The starting minibinder covers a patch of the regulatory protein VirG where hydrophobic helical side chains lie among acidic ones, beside a proline-containing loop. The binder has 71 residues, and its second helix supplies most of the contact.

Target: MPENSSQQRLLVVDDDKGLRETLADFFEIEGYAVAQAANVREARAHLTATEPDLMLLDINMPGGDGLTFAVEVRSRSAIPIIILSGKGAMVDRVVGLEVGADDYLAKPFELRELLARVRAVLRRAKPAEVQRAAEAASQKTARFSAFAFTPDQRALLGPDGTPIDLTGAEYNLMAAFIDRPNRVLSRDIIADLTRKDDWDAFDRSIDTLVSRLRRKLAVHADAAQLIQTVRGEGYVLAADVRWTAA

Starting binder: MSEADRREEEELWQRHFREVEQAKADYAEWLRRNGGSGDDEEEFRKYHRRMLRAIFRYVKELKRLHERIAQ

In silico complex, binder last:
Amino acid sequence: MPENSSQQRLLVVDDDKGLRETLADFFEIEGYAVAQAANVREARAHLTATEPDLMLLDINMPGGDGLTFAVEVRSRSAIPIIILSGKGAMVDRVVGLEVGADDYLAKPFELRELLARVRAVLRRAKPAEVQRAAEAASQKTARFSAFAFTPDQRALLGPDGTPIDLTGAEYNLMAAFIDRPNRVLSRDIIADLTRKDDWDAFDRSIDTLVSRLRRKLAVHADAAQLIQTVRGEGYVLAADVRWTAA
Amino acid sequence: MSEADRREEEELWQRHFREVEQAKADYAEWLRRNGGSGDDEEEFRKYHRRMLRAIFRYVKELKRLHERIAQ
């Protein structure tokens, strides 16, 4: 019996049973209810029975009908779709333009990147009323090295409680690090995680963005070691992150 | 979740991350030496399977850890 009836539902459509089952296990650990479909026919049956909050759709299934199915679903439903695609930049561009998918991710992918994209897409799909009610009822704050980051308020506070002003891109970078503490994020992953509707800073290099965030945190001397460069690999938030209710 | 459980989960993730980064590095090195040969598709398939194996191993271990904590 679920203790919280607001559990979000995902539908995973992929013909690879091992991958499909592994993704279901992973997302269930992350708090989602997961339905599985091995093909378009099974996926359509799920959509008819209980509409998911988001569909992960492999377009490279045998039968070649994944892209046609994505177009069909988009024409009849507003559920978010993340397309999982095989190798090929040409395919990714054409799919993005023709289907109007909410996001896409090339195979092979990293699990944490997929999770971040699922979370981002679902956040954008929330009604404004539900978002406001969730903020009023409960707000989570991430605490690390005496800083306090409250994503729902887009707020970062220093150790003395004073606000630290972040640009949209700097905020997205901070959020990406907070969700993945002590994990090295490559420049490509950072670019993907910070590239959204607020991407007016996309033209800046990732190194410049990280440098600016570091500088804002470094006003407090203890912050100098928080975001570390891992030579040849990327950047890491080296901190114990603890979430508390606001 | 205990401090020991958090450390174990972090170690699983770090091991997975190193495995993934090694697979990416090995494929990038192969492309540097051999890109444009007739073997590009076969080598990509090997890389793809290696990444899937890393994912399967990590999620299996993560699931086992969470089931133990729930007991």

All structures and outcomes here are computed, and none has been tested experimentally. Each variant is compared with the current lead, initially the starting binder, and every substitution is in the binder.

Q: What does Trp13→Glu + Val20→Arg do in helix 1?

A: The pair is predicted to be strongly deleterious. Trp13 rested against target Arg112 and Val20 against target Glu110, and the variant cannot be placed reliably. The new charges look complementary, but may not replace the nonpolar contact.

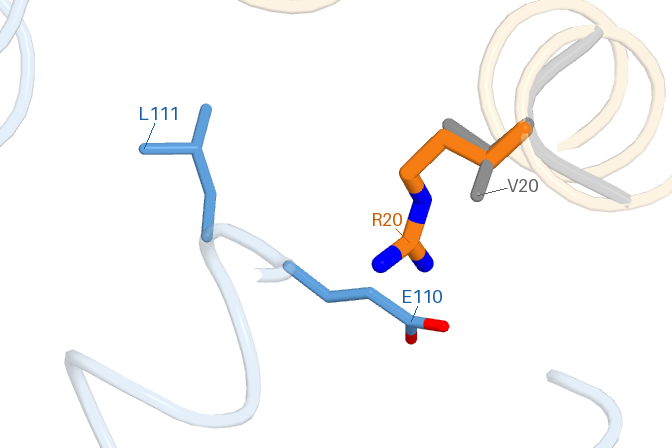
Val20→Arg laid onto the earlier pose, with the old side chain gray, the new one orange, and target Glu110 and Leu111 blue. Throughout, dashed lines are the polar contacts of just the one model drawn; a bond that most other predictions lack is treated as absent in the text.

Q: What about Glu10→Asp in the same helix?

A: This is predicted to be neutral, and is not kept. Neither acid makes lasting contact with the target, which probably explains why length matters little.

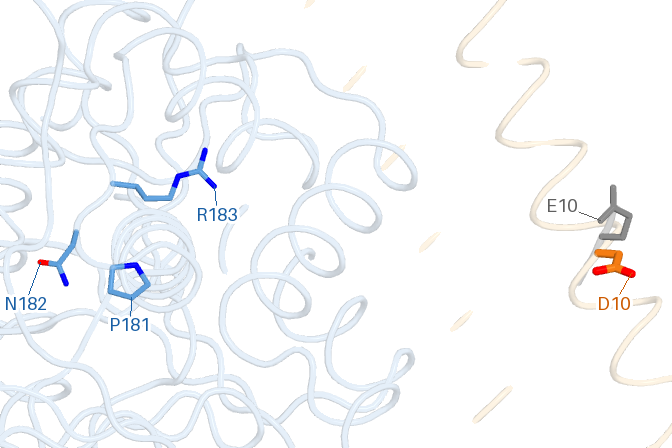
Glu10→Asp with target Pro181, Asn182 and Arg183.

Q: How does Glu10→His + Leu62→Glu fare?

A: It is predicted to be strongly deleterious, with no dependable pose. Leu62, in helix 2, lay against target Phe26 and Ile29. An acid plausibly suits those hydrophobic neighbours poorly, though His10 may share the blame.

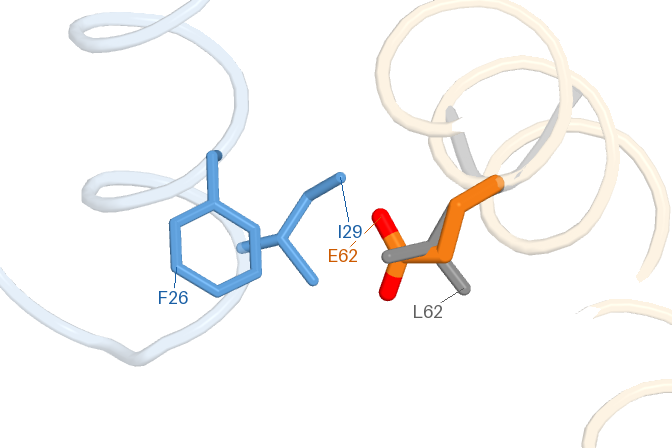
Leu62→Glu laid onto the earlier pose, with target Phe26 and Ile29.

Q: What follows from Met51→Gly in helix 2?

A: Glycine is predicted to be deleterious. Methionine leaned on target Pro108, which glycine only grazes, and glycine may also loosen the helix. Elsewhere, binder Glu10 gains a salt bridge to target Arg112, while binder Lys24 loses its bridge to target Glu110.

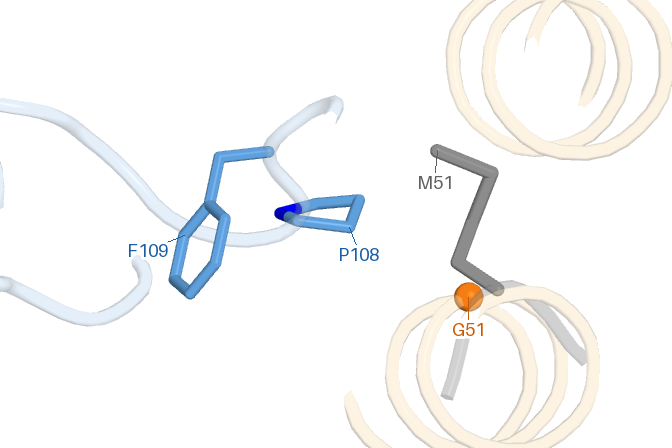
Met51→Gly with target Pro108 and Phe109.

Q: And Lys24→His + Leu62→Arg, one in each helix?

A: Together they are predicted to be beneficial, and the variant becomes the current lead. Position 24 exchanges its salt bridge with target Glu110 for a hydrogen bond and close packing. Arg62 gives up target Phe26, keeps Ile29 and forms a salt bridge with Glu30, apparently using both its nonpolar stem and its charged tip. The pose also moves, and neither substitution can be credited alone.

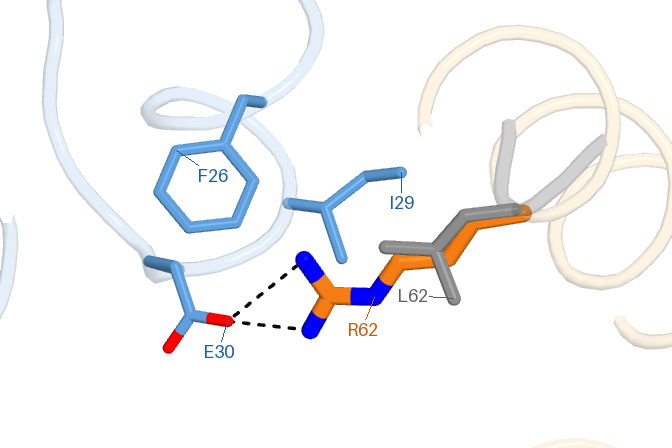
Leu62→Arg with target Phe26, Ile29 and Glu30.

Q: What happens with Phe44→Leu + Arg62→Lys in helix 2?

A: The combination is predicted to be deleterious. As the binder shifts, position 44 leaves target Lys87 and Pro108 for Val230 and Glu233. Lys62 still meets target Ile29 but lacks the bridge to Glu30. Even conservative substitutions can rearrange an interface, and either could be responsible.

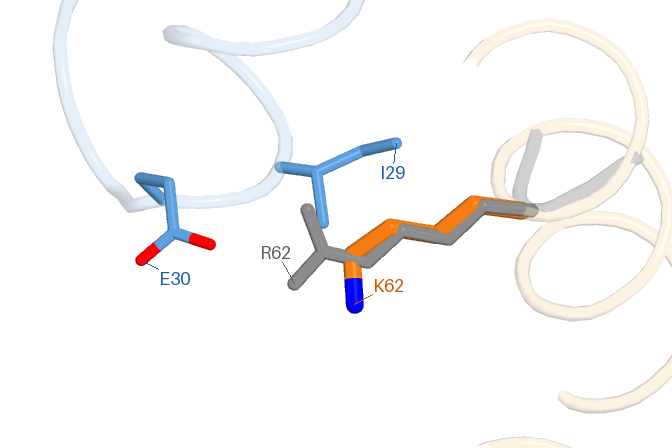
Arg62→Lys with target Ile29 and Glu30, the old binder laid onto the new pose.

Q: What is the effect of Tyr47→Val in helix 2?

A: It is predicted to be strongly deleterious. Tyrosine sat against target Pro108, and with valine no credible pose emerges. A short, branched side chain probably cannot cover proline as an aromatic ring does.

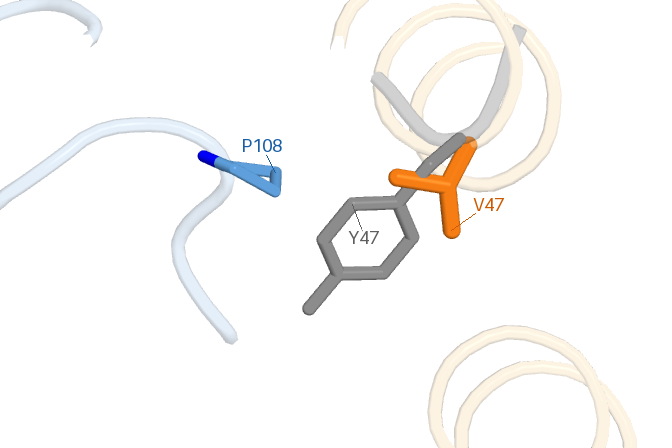
Tyr47→Val laid onto the earlier pose, with target Pro108.

Q: How about His48→Tyr + Arg62→Ala, also in helix 2?

A: This pair, too, is predicted to be strongly deleterious. Tyr48 retains histidine's contacts with target Lys107 and Pro108, whereas Ala62 loses target Glu30 and hardly reaches Ile29. The visible loss is at position 62, but that does not clear the tyrosine.

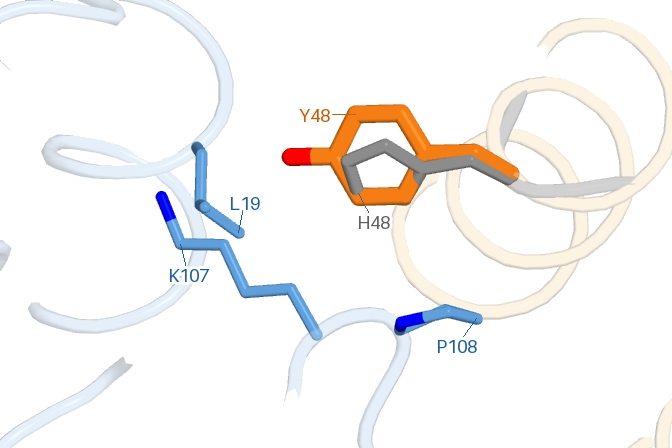
His48→Tyr with target Leu19, Lys107 and Pro108.

Q: What does His48→Phe do alone?

A: Phenylalanine is predicted to be strongly deleterious. Histidine fitted against target Lys107 and Pro108, and now the binder's placement is uncertain. The site may need a smaller or more polar ring, which would also fit the tyrosine variant.

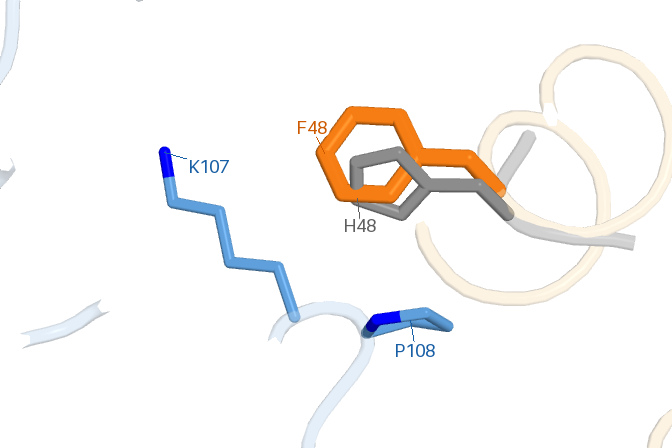
His48→Phe with target Lys107 and Pro108.

Q: Further along helix 2, what comes of Val59→Asn?

A: The change is predicted to be strongly deleterious. Valine nestled among target Thr22, Asp25 and Phe26, and asparagine yields no trustworthy pose. Burying a polar amide there is probably costly.

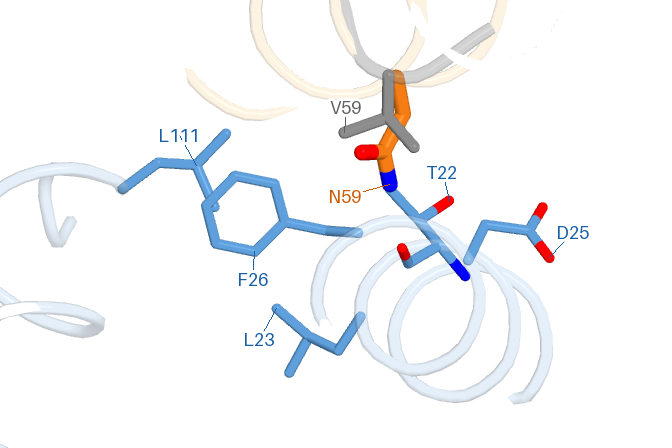
Val59→Asn laid onto the earlier pose, with target Thr22, Asp25 and Phe26.

Q: And Phe56→Ala + Lys63→Arg on that helix?

A: The variant is predicted to be strongly deleterious, and finds no convincing placement. Phe56 covered target Gly18, Leu19 and Thr22, while Lys63 formed a salt bridge with target Asp25. Alanine removes a broad ring and arginine reshapes a charge, but their effects cannot be separated.

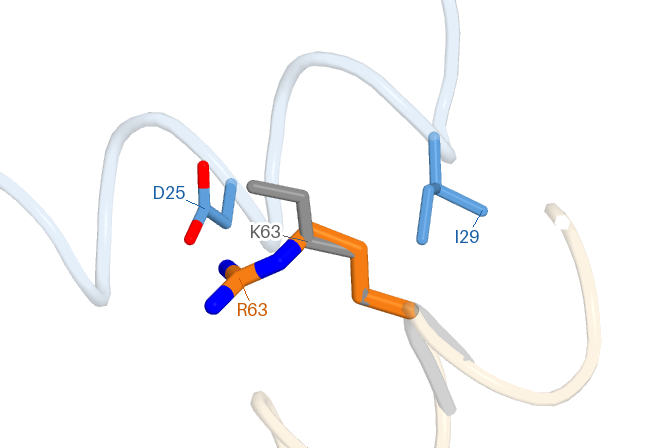
Lys63→Arg laid onto the earlier pose, with target Asp25 and Ile29.

Q: Back in helix 1, how does Glu21→Gln fare?

A: It is predicted to be beneficial, and joins the current lead. Glu21 held a negative charge near target Glu110, which the uncharged glutamine merely brushes. Relief of repulsion is the likely reason.

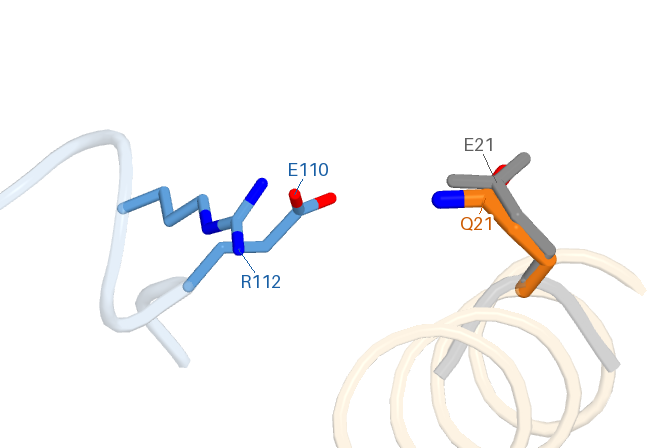
Glu21→Gln with target Glu110 and Arg112.

Q: What does Ile55→Met do in helix 2?

A: Methionine is predicted to be beneficial, and is carried forward. It keeps isoleucine's contacts with target Phe109 and Leu111 and adds Leu19 and Thr22. The longer, flexible chain seems to fill this largely hydrophobic site more completely.

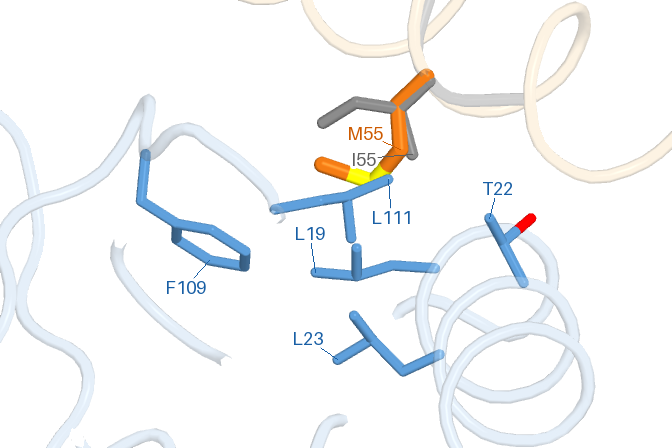
Ile55→Met with target Leu19, Thr22, Phe109 and Leu111, the old binder laid onto the new pose.

Q: One turn away, what about Leu52→Gln?

A: This is predicted to be neutral, so leucine stays. Its glancing contacts with target Asp16 and Leu19 give way to a hydrogen bond with Asp16, apparently an even trade.

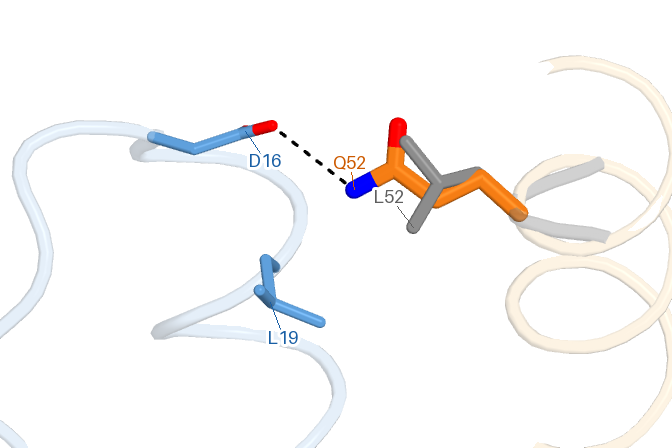
Leu52→Gln with target Asp16 and Leu19.

Q: What happens with Val20→Lys in helix 1?

A: Lysine is predicted to be strongly deleterious. It preserves valine's contact with target Glu110 and adds a salt bridge, but the binder moves. Binder His24 loses its hydrogen bond to Glu110, and binder Gln21 loses the contacts it makes in the current lead with target Pro181 and Asn182. The new ion pair seems to disrupt a more valuable network.

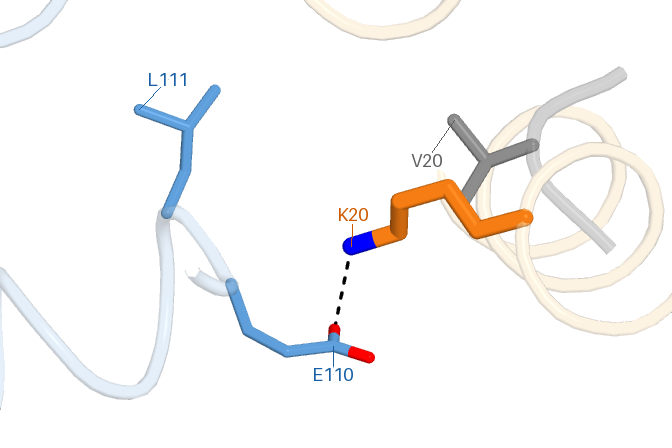
Val20→Lys with target Glu110 and Leu111.

Q: And next door, Gln21→Tyr?

A: The substitution is predicted to be strongly deleterious. In the current lead, Gln21 hydrogen-bonds to target Glu110 and Asn182 and lies against Pro181. Tyrosine finds no stable partner, perhaps because its ring is too bulky. In the altered pose, binder Val20 loses target Glu110, and binder His24 its hydrogen bond to it.

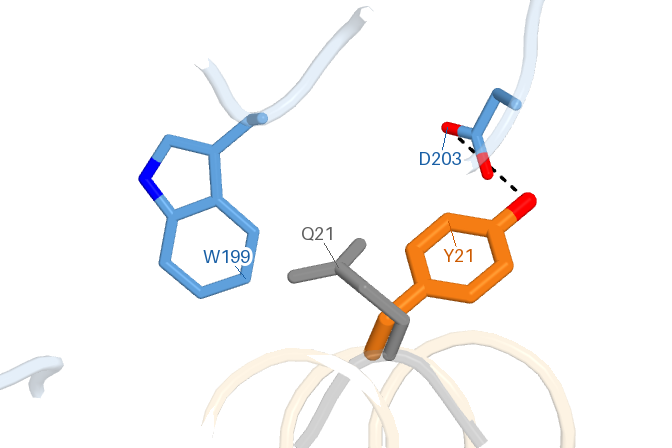
Gln21→Tyr with target Trp199 and Asp203, the old binder laid onto the new pose.

The best design carries Glu21→Gln + Lys24→His + Ile55→Met + Leu62→Arg, a set predicted to be strongly beneficial relative to the start.

Final binder: MSEADRREEEELWQRHFREVQQAHADYAEWLRRNGGSGDDEEEFRKYHRRMLRAMFRYVKERKRLHERIAQ

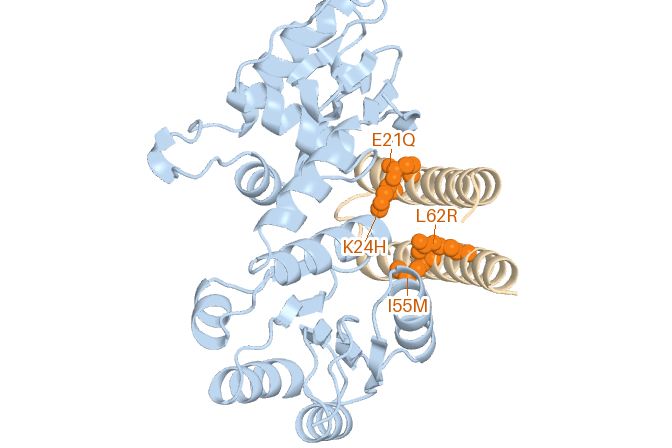
The final complex, with the target pale blue, the binder pale orange and the substituted side chains as orange spheres.

Against VirG, the predictions favor a hydrophobic centre on binder helix 2, with flexible Met55, aromatic Phe56 and compact Val59 covering target Leu19, Thr22, Phe26, Phe109 and Leu111. Around target Pro108, they favor binder Phe44, Tyr47, His48 and Met51. Long, positive side chains, binder Arg62 and Lys63, meet target Glu30 and Asp25. Near target Glu110, the preference is for a small nonpolar residue at binder position 20 and uncharged hydrogen bonders at 21 and 24. The evidence for positions 24, 44, 56, 62 and 63 comes only from paired substitutions.

The predictions argue against shrinking the side chains around target Pro108, placing larger rings at binder positions 21 or 48, or making position 59 polar. They also disfavor an acid beside target Glu110, and a new salt bridge to it that costs the surrounding hydrogen bonds.